# Fitting a nanobody to collagen X

A phenylalanine on one strand of the target sits at the centre of this binding site, surrounded by other rings, a leucine and loops rich in acidic residues. The target is collagen type X, alpha 1, and the binder is a nanobody. Every structure and outcome here is a computed prediction, and none comes from an assay.

Target sequence: MVLMGNLAQLVPQVLLDLLVPGVYYFSYSIHVNGAHALVALYKNDHPVMFTYDEYNKGFVDQMSGSAVLLLDEHDTVYVQIPDDEANGVFAAENVHCSFSGFLIAST

Starting nanobody: QVQLQESGGGLVQPGGSLRLSCAASGSVSSIAPMGWYRQPPGKQREWVATILRNGKPFYADSVKGRFAISRDNAKNTVYLQMNDLKPEDTAVYYCNALTSNEYSWGQGTQVTVSS

Residues are numbered sequentially along each chain, without an antibody numbering scheme. That central ring is target Phe50, and all three of the nanobody's binding loops, CDR1, CDR2 and CDR3, reach it. Each design adds mutations to the running best and is compared with it. Mutations are always in the binder, and they carry forward only when the design ranks better.

## Design 1

With p.Pro33Val in CDR1 and p.Thr50Gln in CDR2, the design ranks better than the start and becomes the running best. Binder Val33 rests against target Leu38 and Phe50, as the proline did, and binder Gln50 keeps the threonine's contact with that phenylalanine. Binder Ser30 gains a hydrogen bond to target Tyr52. A small adjustment of CDR1 may be responsible, but neither mutation can take the credit alone.

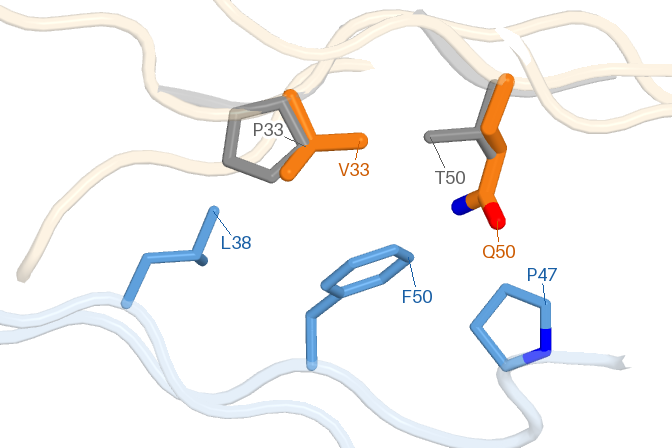
Mutations p.Pro33Val and p.Thr50Gln near target Leu38, Pro47 and Phe50, with old side chains gray, new ones orange and target residues blue. These views use one predicted model apiece and draw its polar contacts as dashes; only those that persist from model to model count as bonds in the text.

## Design 2

Combining p.Val33Ala in CDR1 with p.Leu52Phe and p.Phe58Trp in CDR2 gives a design that ranks far worse. No reliable binding arrangement emerges. All three original side chains touch target Phe50, so shrinking one and enlarging the others plausibly spoils the fit around that ring.

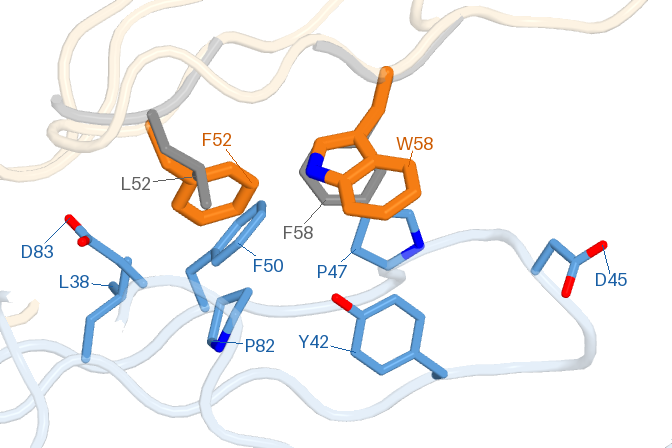
Mutations p.Phe58Trp and p.Leu52Phe, overlaid on the earlier pose, near target Leu38, Tyr42, Pro47, Phe50 and Pro82.

## Design 3

This design carries p.Ser30Gly, p.Leu52Trp and p.Thr99Asn, one in each CDR, and ranks far worse. Its position on the target is uncertain. Glycine lacks the hydroxyl of binder Ser30, which hydrogen bonds to target Tyr52 and Glu54, and tryptophan may be too bulky for the leucine's place among target Leu38, Phe50 and Pro82. Binder Thr99 has little contact to lose.

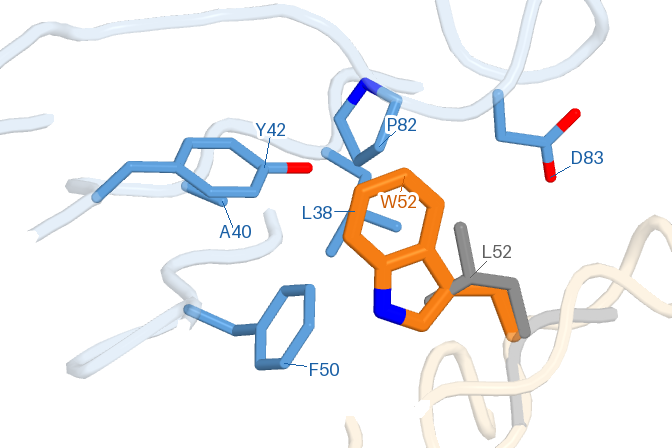
Mutation p.Leu52Trp, overlaid on the earlier pose, near target Leu38, Phe50, Pro82 and Asp83.

## Design 4

After p.Gln50Leu in CDR2 and p.Tyr103Phe in CDR3, the ranking is far worse. Binder Leu50 still meets target Phe50, but binder Phe103 loses the tyrosine's hydrogen bond to that residue's backbone, as might be expected without the hydroxyl. The losses spread: binder Ser30 gives up its bond to target Tyr52, and binder Trp47 and Leu52 part from target His46 and Leu38, respectively.

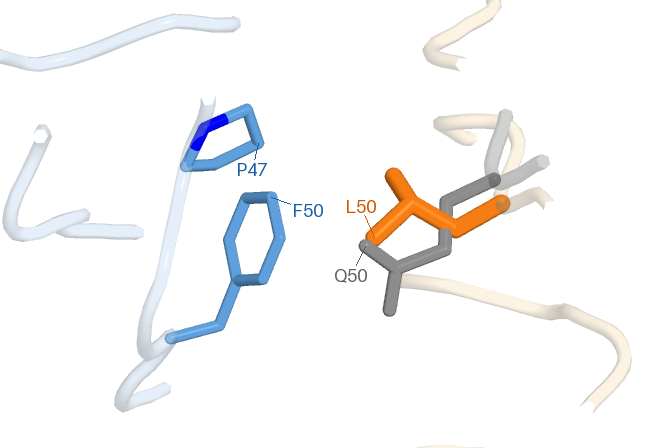
Mutation p.Gln50Leu beside target Pro47 and Phe50.

## Design 5

Two CDR2 mutations, p.Gln50Val and p.Leu52Ile, leave the ranking about level, so neither is kept. Binder Val50 stays against target Phe50. Binder Ile52 preserves the leucine's contacts and also reaches target Asp83, while binder Ser30 loses its bond to target Tyr52. Both positions appear to tolerate a compact, branched hydrocarbon.

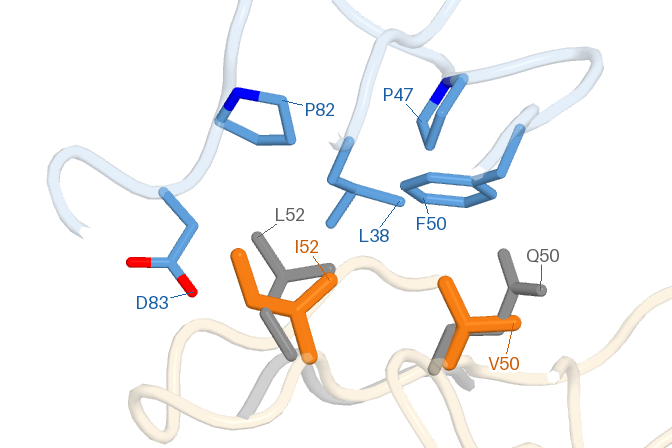
Mutations p.Leu52Ile and p.Gln50Val among target Leu38, Pro47, Phe50, Pro82 and Asp83.

## Design 6

Pairing p.Phe58Trp in CDR2 with p.Ser100Gly in CDR3 ranks worse. Binder Trp58 keeps target Tyr42 and Pro47 and adds a hydrogen bond to the backbone of target Asp45, but it leaves target Phe50. Binder Gly100 only grazes target Glu54, where serine sat snugly. The new bond apparently does not make up for the lost packing.

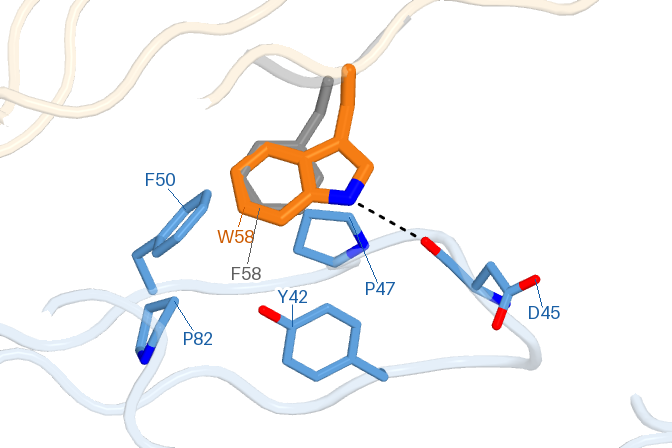
Mutation p.Phe58Trp near target Tyr42, Asp45, Pro47 and Phe50.

## Design 7

The mutations are p.Ser30His in CDR1 and p.Gln50Lys in CDR2, and the result ranks far worse. Binder His30 trades the serine's bonds to target Tyr52 and Glu54 for packing and a hydrogen bond with target His36. Binder Lys50 still touches target Phe50. Placing a charge beside that nonpolar ring could be costly, though the contacts alone do not explain so large a drop.

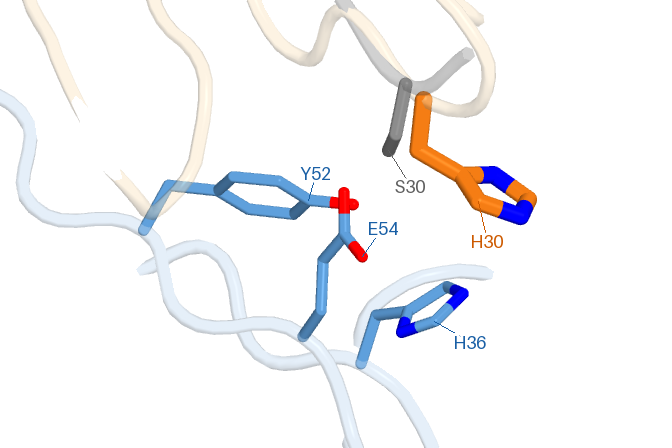
Mutation p.Ser30His near target His36, Tyr52 and Glu54.

## Design 8

With p.Arg53His and p.Lys56Ile, both in CDR2, the design ranks far worse. The model cannot settle on a placement, although binder Arg53 only brushes target Asp83 and binder Lys56 only brushes target Pro82. Such slight contacts do not account for the result. Removing positive charge near an acidic loop is one possible cause.

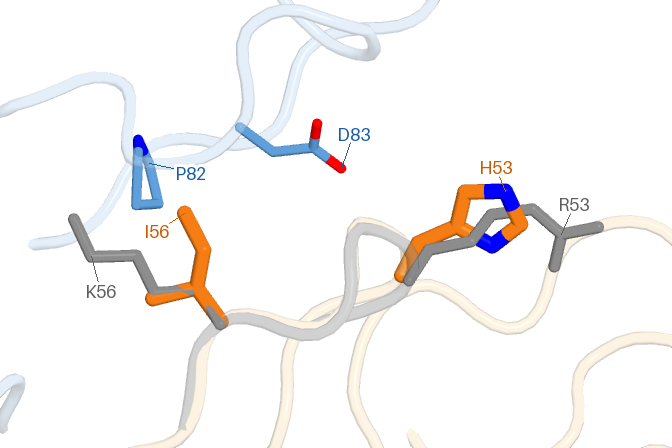
Mutations p.Lys56Ile and p.Arg53His, overlaid on the earlier pose, near target Pro82 and Asp83.

## Design 9

Here p.Phe58Leu in CDR2 joins p.Ser100Asp and p.Tyr103Leu in CDR3, for a far worse ranking. No dependable complex is predicted, and each mutation is a suspect. Leucine replaces a flat ring lying against target Tyr42, Pro47 and Phe50, aspartate brings negative charge close to target Glu54, and binder Leu103 has no hydroxyl to offer the target's backbone.

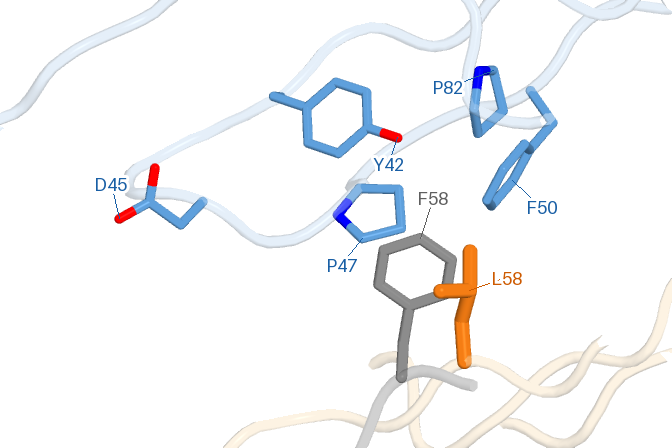
Mutation p.Phe58Leu near target Tyr42, Pro47 and Phe50.

## Design 10

With the CDR3 pair p.Leu98Val and p.Ser100Lys, the design ranks better and takes over as the running best. Binder Lys100 swaps the serine's contact with target Glu54 for packing and a salt bridge with target Asp53, a natural match for this acidic stretch. The shorter binder Val98 keeps target Phe50 but lets go of target Tyr52.

Elsewhere, binder Trp47 gains target Pro47, binder Ser30 loses its hydrogen bonds and binder Leu52 leaves target Leu38. The charge pairing is an appealing explanation, but the two mutations are not tested separately.

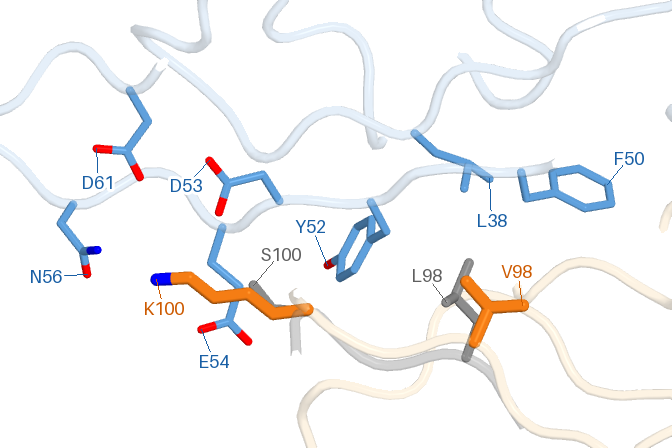
Mutations p.Ser100Lys and p.Leu98Val near target Phe50, Tyr52, Asp53 and Glu54.

## Design 11

Adding p.Ala32Gly in CDR1 and p.Asn54Phe in CDR2 makes the design rank far worse. Its docking is left unresolved. Glycine removes the methyl group that rests on target Tyr52 and may loosen the loop, while phenylalanine puts a large nonpolar ring where a polar amide met target Asp83.

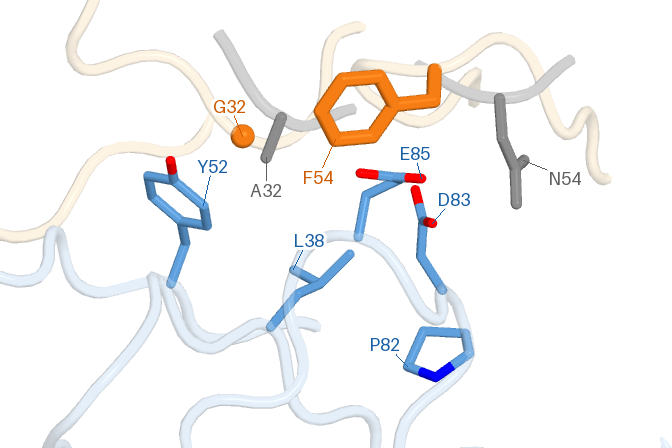
Mutations p.Asn54Phe and p.Ala32Gly near target Leu38, Tyr52, Pro82 and Asp83.

## Design 12

A design with p.Ser30Tyr in CDR1 and p.Thr99Ser and p.Tyr103Gln in CDR3 ranks worse. Binder Tyr30 makes fuller contact with target Tyr52, and position 99 remains marginal. Binder Gln103 does not reproduce the tyrosine's bond to the backbone of target Phe50, and binder Val98 slips off that residue too.

Binder Lys100 gains a salt bridge to target Glu54 but loses its packing against target Asp53, and binder Trp47 leaves target Pro47. Gains at the edge seem insufficient to offset a looser centre.

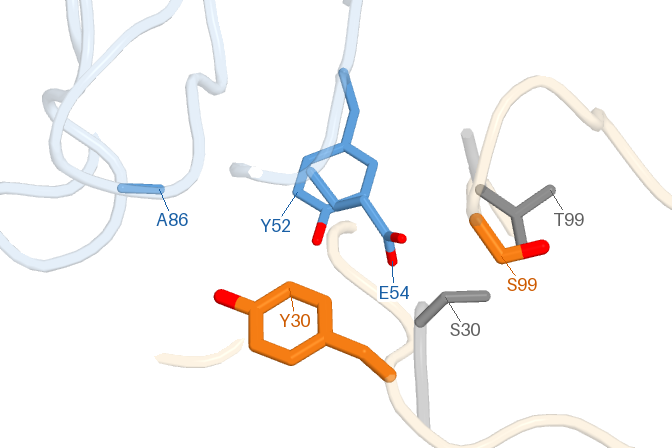
Mutations p.Ser30Tyr and p.Thr99Ser near target Tyr52 and Glu54.

## Design 13

Bringing together p.Ser30Arg, p.Leu52Ile and p.Val98Gln, one in each CDR, yields a design that ranks better and becomes the running best. Binder Arg30 lies against target His36, where serine had only faint contacts with target Tyr52 and Glu54. Binder Ile52 adds target Leu38 and Asp83 to its contacts with Phe50 and Pro82. Binder Gln98 keeps touching target Phe50 and, unlike valine, has an amide that can hydrogen bond to its backbone.

Binder Asn54 also gains a bond to the backbone of target Pro82. Meanwhile, binder Val33 leaves target Leu38, and binder Lys100 exchanges target Asp53, salt bridge included, for contact with target Tyr52. Closer packing and the new backbone bonds probably outweigh these losses, though the credit belongs to the set.

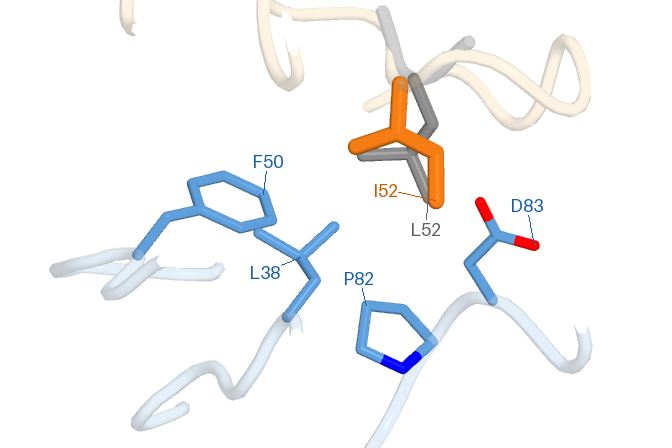
Mutation p.Leu52Ile among target Leu38, Phe50, Pro82 and Asp83.

## Design 14

With p.Val33Asn in CDR1 and p.Phe58Ala in CDR2, the ranking is far worse. The prediction offers no trustworthy interface. Both original residues give target Phe50 a nonpolar surface to lie against. Making one polar and cutting the other to a methyl group likely strips away much of that cover.

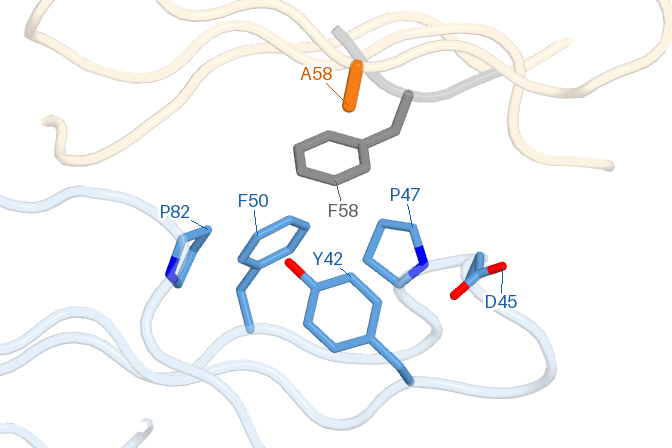
Mutation p.Phe58Ala near target Tyr42, Pro47 and Phe50.

## Design 15

This design combines p.Phe58Trp in CDR2 with p.Lys100Gly in CDR3 and ranks worse. Binder Trp58 retains the phenylalanine's contacts and extends to target Pro82. Binder Gly100 gives up the lysine's packing against target Tyr52 and Glu54, along with its charge. Glycine may be the liability, but design 6 pairs the same two residues, so their effects remain entangled.

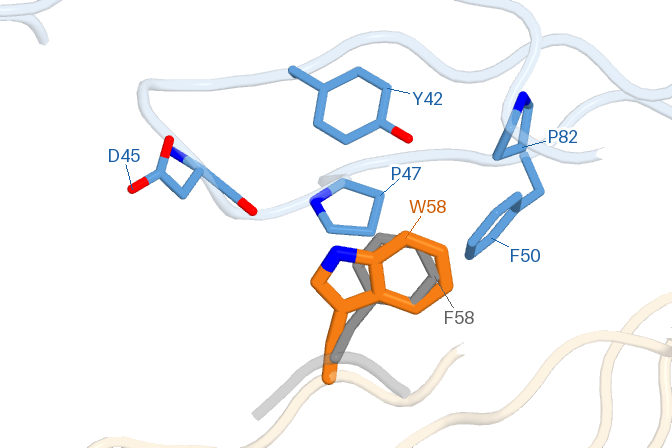
Mutation p.Phe58Trp near target Tyr42, Pro47, Phe50 and Pro82.

## Design 16

Introducing p.Arg30Lys in CDR1 and p.Arg53Leu in CDR2 leaves the rank essentially unchanged, and the running best stands. Binder Lys30 trades target His36 for a backbone hydrogen bond with target Glu54, which also gains a salt bridge from binder Lys100. Binder Leu53 stays peripheral, while binder Ile52 loses target Asp83 and binder Asn54 loses its bond to target Pro82. The charge at binder position 53 looks dispensable here, so its loss alone is an unlikely explanation for design 8.

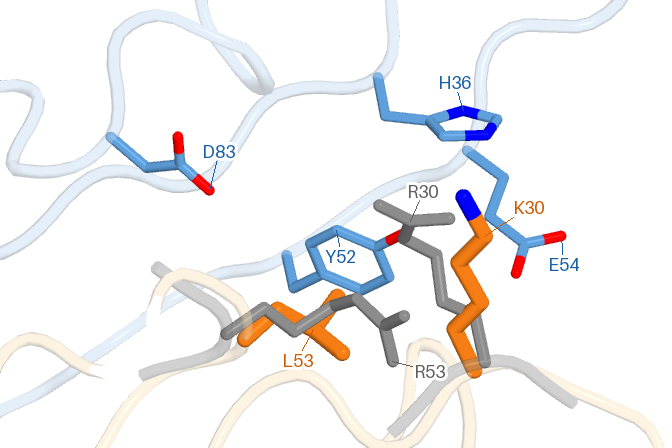
Mutations p.Arg30Lys and p.Arg53Leu near target His36, Tyr52, Glu54 and Asp83.

## Design 17

The pair p.Ala32Phe in CDR1 and p.Tyr59Leu in CDR2 ranks worse. Binder Phe32 keeps target Tyr52 and adds target Leu38, while position 59 has no lasting target contact before or after. Binder Lys100 regains its salt bridge with target Asp53 but leaves target Tyr52, and binder Arg30 and Ile52 lose target His36 and Asp83, respectively. The larger ring may displace its neighbours, although an indirect effect of binder Leu59 is also possible.

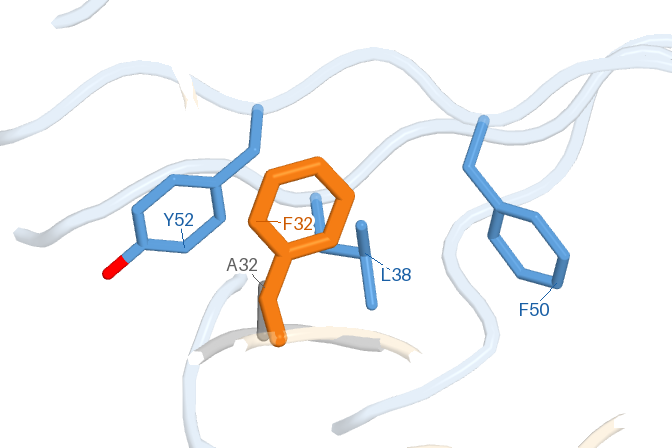
Mutation p.Ala32Phe near target Leu38, Phe50 and Tyr52.

## Design 18

Following p.Arg30Gln in CDR1 and p.Ile52Phe in CDR2, the design ranks far worse. No convincing bound position is found. Glutamine replaces the arginine that lay against target His36, and phenylalanine must fit among target Leu38, Phe50, Pro82 and Asp83. Designs 2 and 3 also put a ring at binder position 52 and fare similarly, which suggests limited room.

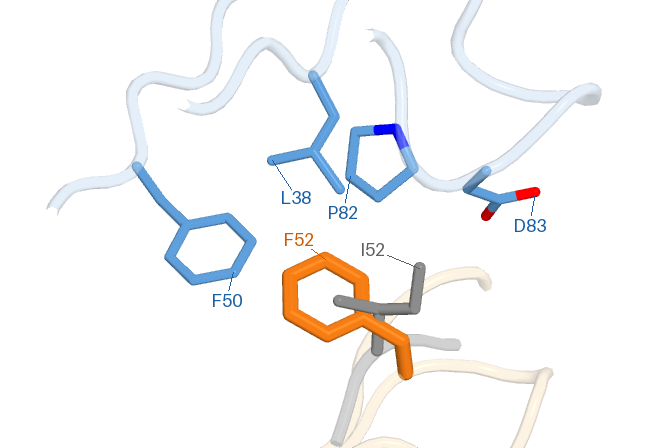
Mutation p.Ile52Phe among target Leu38, Phe50, Pro82 and Asp83.

## Design 19

With p.Arg30Gln in CDR1 and p.Phe58Glu and p.Tyr59Lys in CDR2, the outcome is a far worse ranking. The binder's placement is again in doubt. Glutamate puts a negative charge where a ring covered target Tyr42, Pro47 and Phe50, probably a poor match for that surface. Losing binder Arg30 may add to the cost, while binder Tyr59 has no stable target contact to give up.

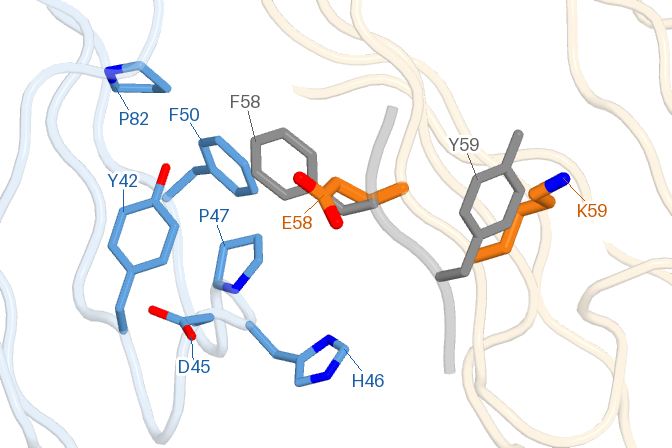
Mutations p.Phe58Glu and p.Tyr59Lys near target Tyr42, Asp45, Pro47 and Phe50.

## What this target wants

Design 13 is the overall best. It ranks far better than the start, has a confidently predicted interface, and carries p.Ser30Arg, p.Pro33Val, p.Thr50Gln, p.Leu52Ile, p.Leu98Gln and p.Ser100Lys.

Final nanobody: QVQLQESGGGLVQPGGSLRLSCAASGSVSRIAVMGWYRQPPGKQREWVAQIIRNGKPFYADSVKGRFAISRDNAKNTVYLQMNDLKPEDTAVYYCNAQTKNEYSWGQGTQVTVSS

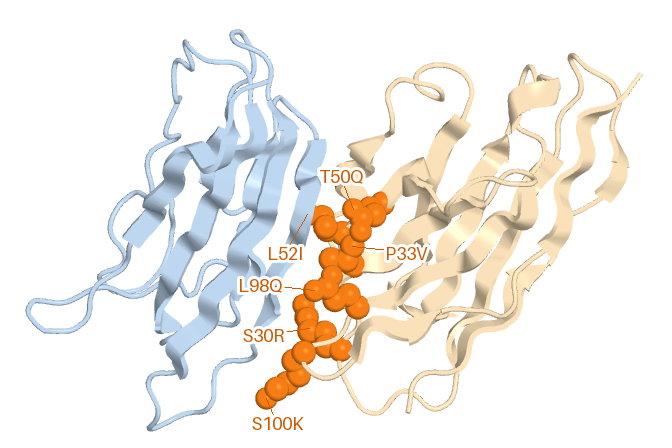
The final complex, with the target pale blue, the binder pale orange and side chains that differ from the start as orange spheres.

The predictions favor a close fit around target Phe50, supplied by binder Val33, Gln50, Ile52, Phe58 and Gln98. They favor a compact nonpolar residue at binder position 33, an uncharged one at 50, a branched aliphatic one at 52 and phenylalanine at 58. Binder Gln98 and Asn54 add amides that bond to the target's backbone at Phe50 and Pro82.

Around the edge, they favor a small binder Ala32 against target Tyr52 and long, positive side chains at binder positions 30 and 100, near the target's His36 and its acidic stretch. In the framework, binder Trp47 covers target His46 and Pro47, and binder Lys64 forms a salt bridge with target Asp45. Binder Tyr103 is worth keeping: its backbone bond is not among the final contacts, but every design that replaces it ranks worse.

The predictions disfavor rings at binder position 52, any tested replacement of binder Phe58, and glycine or aspartate at binder position 100. Because mutations always arrive in groups, these preferences are inferences from patterns across the designs.